Nanobody substitutions against a rotifer barrier-to-autointegration factor

The target is barrier-to-autointegration factor, a small DNA-binding protein, here from bdelloid rotifers. Its site is a mostly helical surface with some adjoining loop residues, and the binder is a nanobody of 118 residues. All structures and outcomes here are computed rather than measured.

Target sequence: MSSTTSQKFRDFTSEPLKDKQLNEVPGLGPKLASNLEQSGITKAYELLGIYLTLLKNKEYFELWIRDNAGANRHQAKQCADSIDAFCSQFL

Starting nanobody: QVQLQESGGGLVQPGGSLRLSCIASGRTSDIINMGWFRQVPGKERTFVSGIRLRSGLTYYVNSVKGRFTISRDRAKNTVYLQMNSLKPEDTAVYYCAALDFETVELYWGQGTQVTVSS

Numbering runs sequentially along each chain and follows no antibody scheme. The site spans target residues Ser39 to Asn68, with Leu91 joining from the chain's end. The nanobody meets it with its three CDR loops and part of its framework. Each candidate is made from the running best and compared with it, beginning with the starting design.

Is L106H likely to make the binder stickier toward the target? No, it is likely far less sticky. Binder Leu106, in CDR3, only grazes target Leu52 and Leu55, yet with histidine there the complex cannot be modelled with confidence. Such light contact does not explain so large a loss. A polar ring may suit these greasy neighbors poorly, or the leucine may help shape its own loop. Leu106 stays.

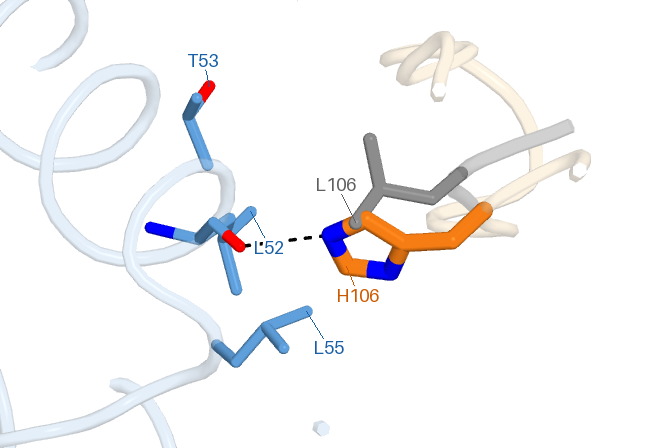
L106H beside target Leu52, Thr53 and Leu55, with the old side chain gray, the new one orange and the target's residues blue. In every panel, a dashed line is a polar contact in that particular model; a bond that most other predictions lack is treated as absent in the text.

In which direction is L57F predicted to shift affinity? Sharply downward. In CDR2, binder Leu57 rests against target Ser39 and Ile41, whereas the phenylalanine candidate has no reliable bound arrangement. Both side chains are hydrophobic, so the trouble may be the size and rigidity of the ring. The substitution is dropped.

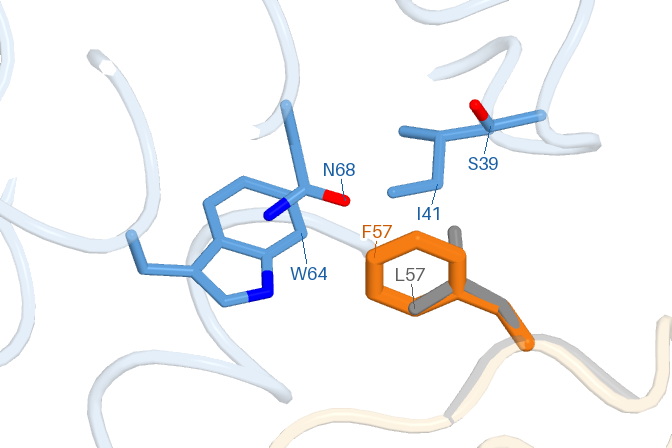
L57F laid onto the earlier design's pose, near target Ser39, Ile41, Trp64 and Asn68.

What is the expected binding consequence of V104W? Enhanced binding. Binder Val104, in CDR3, reaches only target Leu91. Tryptophan keeps that contact and extends to Tyr45, Leu48 and Leu52. These aromatic and aliphatic side chains form a hydrophobic patch, and the broad indole ring probably buries surface that valine leaves uncovered. This candidate becomes the running best.

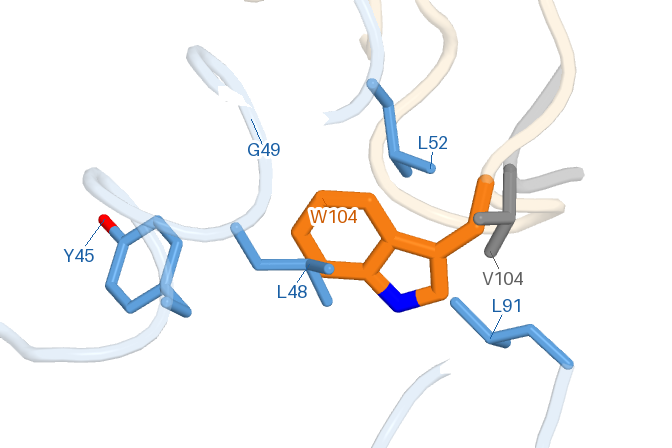
V104W among target Tyr45, Leu48, Leu52 and Leu91.

What happens to binding when the binder carries both F101I and L106M? It probably stays level. Both positions are in CDR3. Isoleucine at 101 leans on target Tyr45, as phenylalanine does, while methionine at 106 trades leucine's faint contact with target Leu52 and Leu55 for packing against Thr53. Each side chain remains hydrophobic, which may be why the pair is tolerated. Neither substitution is kept.

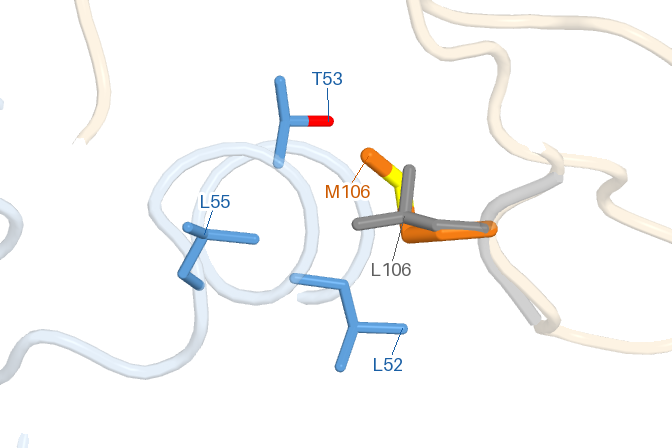
L106M with target Leu52, Thr53 and Leu55.

Does L106K compromise predicted binding relative to the running best? Yes, severely. The slight contact of binder Leu106 with target Leu52 and Leu55 gives way to a complex too uncertain to interpret. Lysine is long and flexible like methionine but ends in a charge, which is costly to shield from water among nonpolar groups. The running best is unchanged.

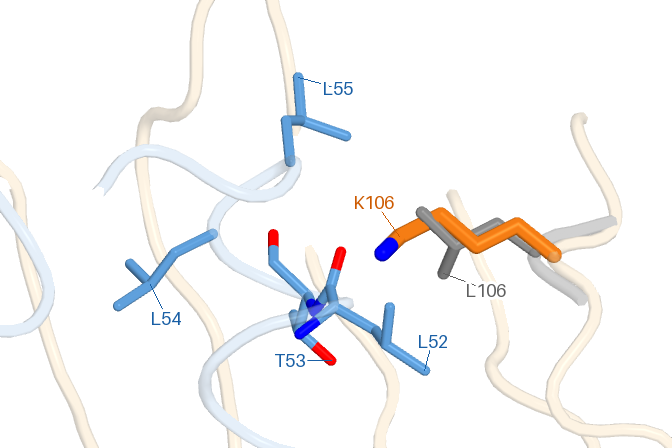
L106K laid onto the earlier design's pose, beside target Leu52, Thr53, Leu54 and Leu55.

Which way does the modelled affinity move with L106Q? Far downward. Again no dependable pose emerges, and binder Leu106 is retained. Glutamine is neutral and close to methionine in size, so charge alone cannot account for the losses here. Histidine, lysine and glutamine share polarity, which suggests that this position needs a nonpolar side chain even though it hardly meets the target.

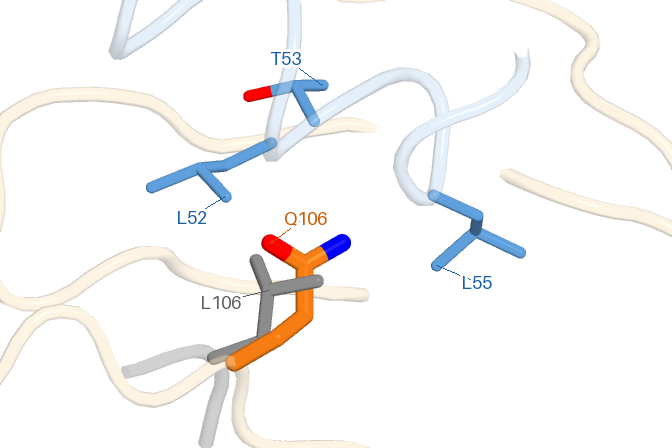
L106Q near target Leu52, Thr53 and Leu55.

Are I32M and Y59F together likely to make the binder stickier? Yes, likely stickier. Binder Ile32, in CDR1, has no consistent contact with the target, but the longer methionine reaches target Tyr45 and Gly49. In CDR2, binder Phe59 lies against target Ile50, Thr53, Leu54 and Trp64, just as tyrosine does. The gain could come from the added reach, from removing a hydroxyl in a largely hydrophobic setting, or from both. Both substitutions enter the running best.

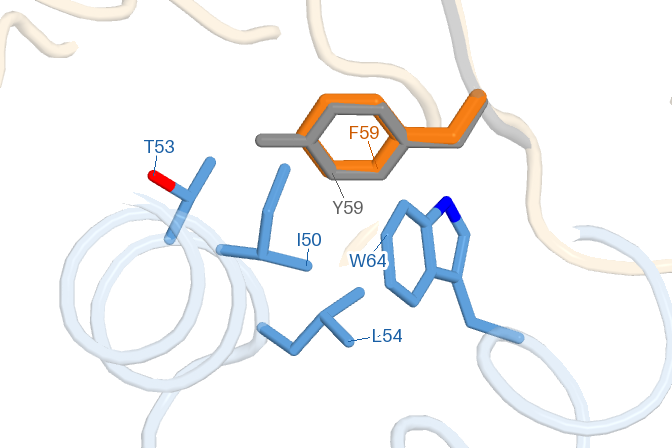
Y59F against target Ile50, Thr53, Leu54 and Trp64.

How is the combination of L57F and F59Y predicted to shift affinity? Downward. This time binder Phe57 can be placed, touching target Trp64 as well as Ser39 and Ile41, while the restored Tyr59 loses contact with target Leu54. Elsewhere, binder Asn33 loses its hydrogen bonds to target Thr53 and the Gly49 backbone, and binder Arg52 loses its bond to the target Gly40 backbone. A ring at 57 may nudge the nanobody out of register, in keeping with its earlier result, though the tyrosine could contribute. The pair is set aside.

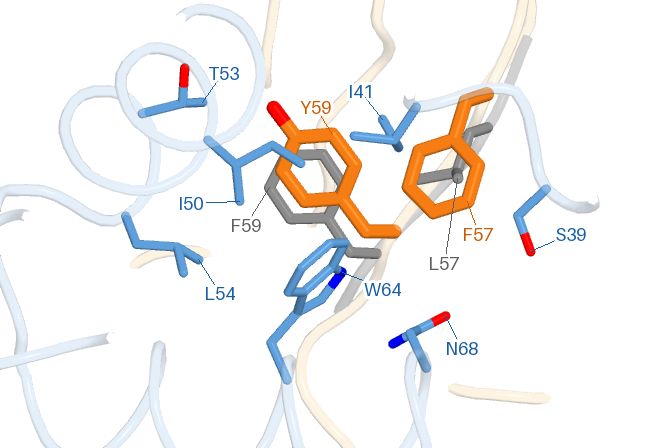
F59Y and L57F with target Ser39, Ile41, Ile50, Thr53, Leu54 and Trp64.

What does F101S mean for computed binding? Essentially unaltered binding. In the present running best, binder Phe101 no longer holds a steady contact with the target, and serine makes none either. Exchanging a large ring for a small polar group to so little effect suggests that this CDR3 position now contributes little. Phe101 remains.

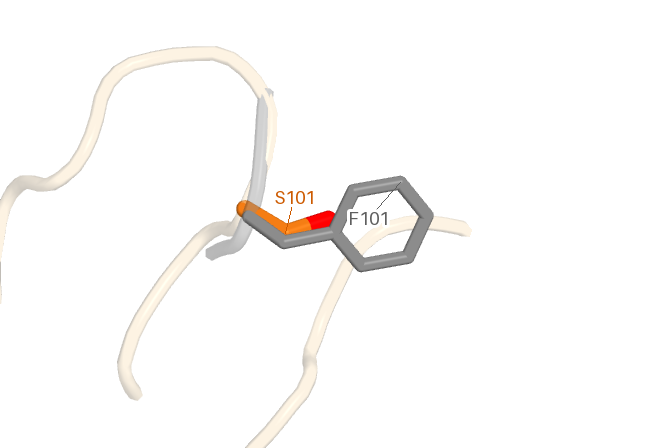
F101S, with no target residue close enough to be drawn.

What happens to binding when the binder carries L57N? It probably holds steady. Leucine's packing against target Ser39 and Ile41 is replaced by a hydrogen bond from the asparagine to the Ser39 backbone, and the one may compensate for the other. Asparagine is about as large as leucine, so binder position 57 appears more sensitive to bulk than to polarity. Leu57 is kept.

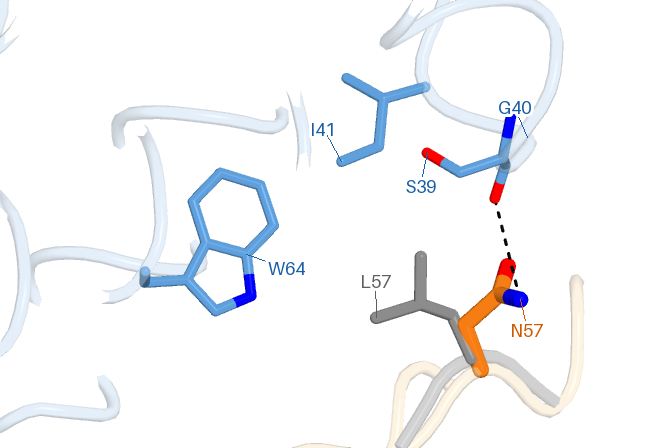
L57N beside target Ser39, Gly40, Ile41 and Trp64.

Do R52I and F59Y together compromise predicted binding? No, they match the running best. Binder Arg52, in CDR2, forms a salt bridge with target Glu46, hydrogen-bonds to the Gly40 backbone and lies along Ile41 and Ile50. Isoleucine keeps only the nonpolar contacts. Binder Tyr59 preserves the ring's packing and adds a hydrogen bond to target Thr53.

Nearby, binder Ser55 settles against target Gly40, and binder Asn33 gives up its hydrogen bonds and simply rests on target Gly49. Gains and losses may cancel, but the salt bridge does not look essential. Neither substitution goes forward.

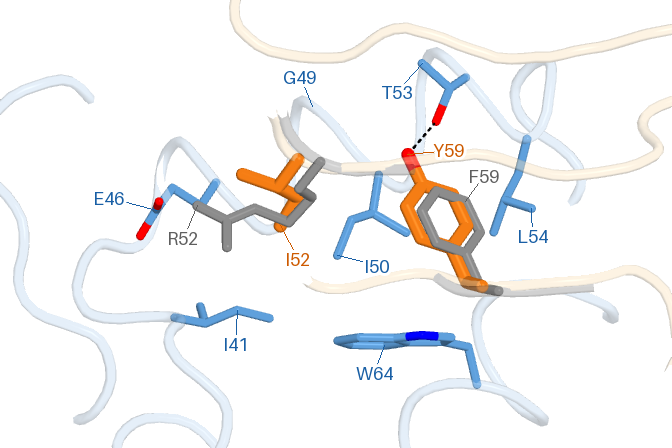
F59Y and R52I near target Ile41, Glu46, Ile50, Thr53, Leu54 and Trp64.

Which way does the expected affinity move with W104T? Downward. Threonine at binder position 104 still touches target Leu52 and Leu91 but falls short of Tyr45 and Leu48. A new contact between binder Met32 and target Glu46 does not make up the difference. Threonine resembles the original valine in size, which supports the inference that this patch rewards broad hydrophobic coverage. Trp104 stays.

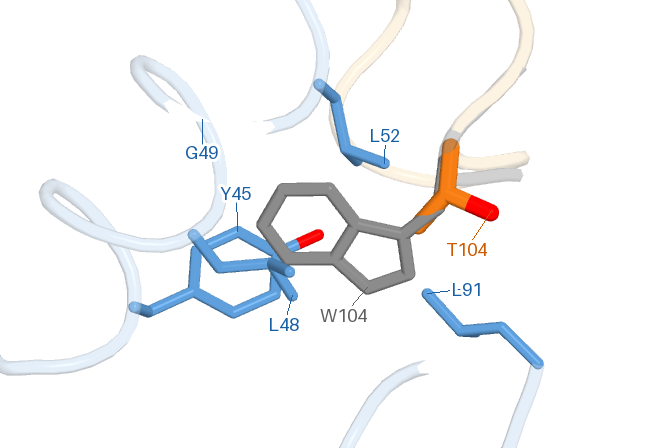
W104T with target Tyr45, Leu48, Leu52 and Leu91.

Is N33K likely to make the binder stickier? No, likely much less sticky. Binder Asn33, in CDR1, hydrogen-bonds to target Thr53 and the backbone of Gly49, and with lysine no trustworthy pose is found. Glycine lets a partner come very close to a helix. A short amide suits that spacing, whereas a long, charged side chain probably cannot fit. The substitution is discarded.

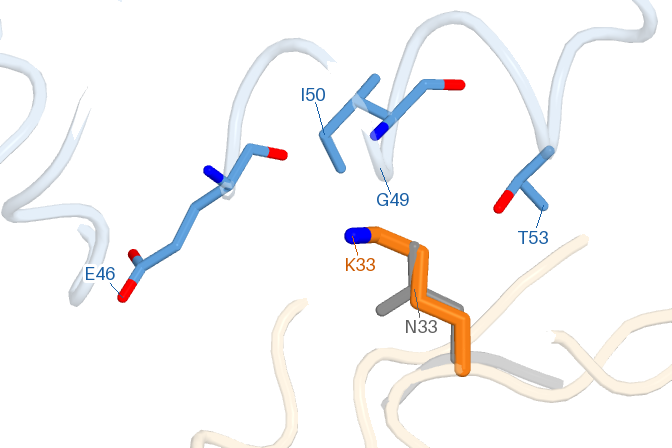
N33K laid onto the earlier design's pose, by target Glu46, Gly49, Ile50 and Thr53.

In which direction is R52V predicted to shift affinity? Upward. Valine at binder position 52 gives up the salt bridge to target Glu46 and the hydrogen bond to the Gly40 backbone, and only brushes Ile41 and Ile50. Binder Ser55 gains contact with target Gly40.

The contacts alone do not explain the improvement. A smaller residue may let CDR2 sit more comfortably, and an exposed salt bridge often yields little because both charges must shed water. The Ser55 contact also appears in the level candidate with Ile52 and Tyr59, so it is no guarantee of a gain. The Val52 candidate becomes the running best.

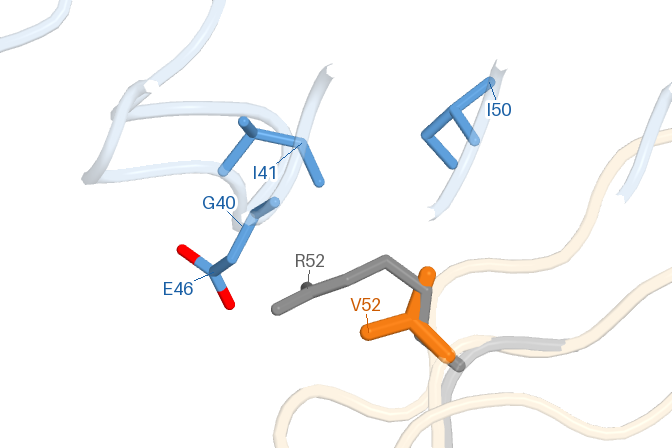
R52V near target Gly40, Ile41, Glu46 and Ile50.

What is the modelled binding consequence of F59L with L99W? Greatly reduced binding. Leucine at binder position 59 holds target Ile50, Leu54 and Trp64 but loses Thr53. In CDR3, binder Leu99 sits against target Gly49 and Leu52, while tryptophan retains only Leu52.

The changes spread further. Binder Phe37 and Phe47 lose target Thr53, binder Met32 loses target Gly49, and binder Phe101 picks up target Tyr45 and Gly49. This suggests a shifted fit over the middle of the site, although the cause could be the smaller residue at 59, the larger one at 99, or both. Neither is adopted.

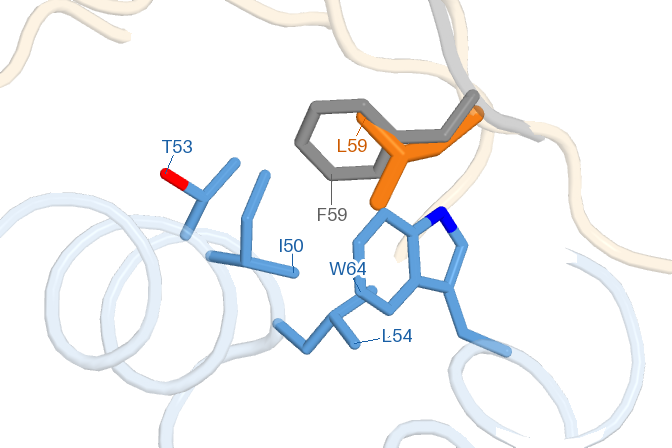
F59L among target Ile50, Thr53, Leu54 and Trp64.

What happens to binding when the binder carries M32L? It probably stays about the same. Binder Met32 now lies against target Tyr45, Glu46 and Gly49, and leucine keeps only Tyr45. The contacts with Glu46 and Gly49 therefore seem dispensable, and either nonpolar side chain appears to serve. Met32 is retained.

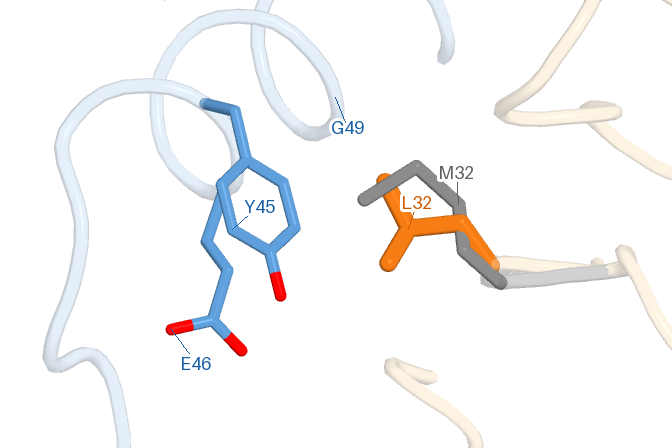
M32L beside target Tyr45, Glu46 and Gly49.

Does F59W compromise predicted binding relative to the running best? No, it roughly matches it. Tryptophan at binder position 59 covers target Ile50, Thr53 and Trp64 but not Leu54, and binder Phe47 slips off target Thr53. The larger ring seems to be accommodated, perhaps with its extra surface offsetting the lost contacts. Phe59 stays.

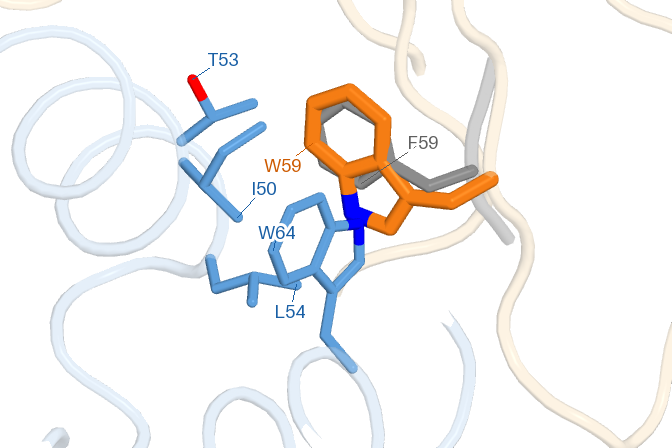
F59W against target Ile50, Thr53, Leu54 and Trp64.

Which way does the computed affinity move with N33Y and L106W together? Steeply downward. The complex cannot be placed with confidence, so there are no new contacts to read. Tyrosine replaces the compact amide that bonds to target Gly49 and Thr53, and tryptophan adds bulk where binder Leu106 skims target Leu52 and Leu55. Both positions have already proved sensitive, so either substitution could be responsible. The running best stands.

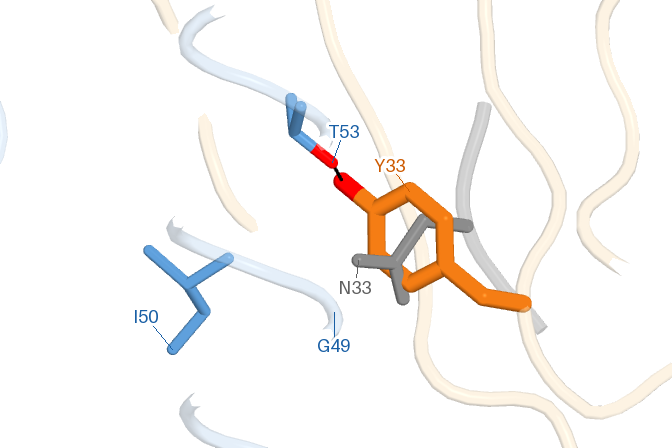
N33Y near target Gly49, Ile50 and Thr53.

The best design overall carries I32M, R52V, Y59F and V104W. It is predicted to bind far better than the starting nanobody, and its interface is modelled with confidence.

Final sequence: QVQLQESGGGLVQPGGSLRLSCIASGRTSDIMNMGWFRQVPGKERTFVSGIVLRSGLTFYVNSVKGRFTISRDRAKNTVYLQMNSLKPEDTAVYYCAALDFETWELYWGQGTQVTVSS

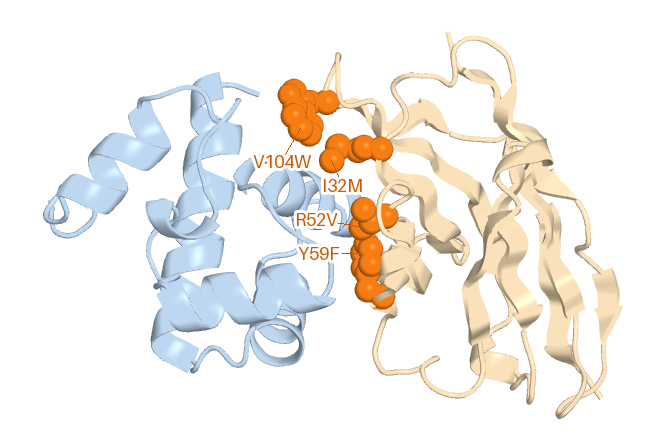
The whole final complex, with the target pale blue, the binder pale orange and the side chains that differ from the start shown as orange spheres.

For this target, the predictions favor broad hydrophobic coverage around a closely fitted polar contact. Binder position 104 does best with tryptophan spanning target Tyr45, Leu48, Leu52 and Leu91. Position 59 suits an aromatic ring, phenylalanine or tryptophan, over the surface formed by target Ile50, Thr53, Leu54 and Trp64. Between these patches, the predictions favor keeping binder Asn33 bonded to target Gly49 and Thr53, with binder Leu99 against target Gly49 and Leu52.

The framework adds support, though no substitution tests it. Binder Phe37, Phe47, Val61 and Trp108 together cover target Thr53, Leu54, Leu55 and Tyr60, and binder Lys65 pairs with target Asp67. Around the edges, valine is preferred to arginine at binder position 52, methionine or leucine serves at 32, leucine or asparagine serves at 57, and 101 is permissive.

The predictions argue against polar or charged residues at binder position 106, lysine at 33, phenylalanine at 57 and small side chains at 104. They also disfavor the pairs F59L with L99W and N33Y with L106W, without singling out either member.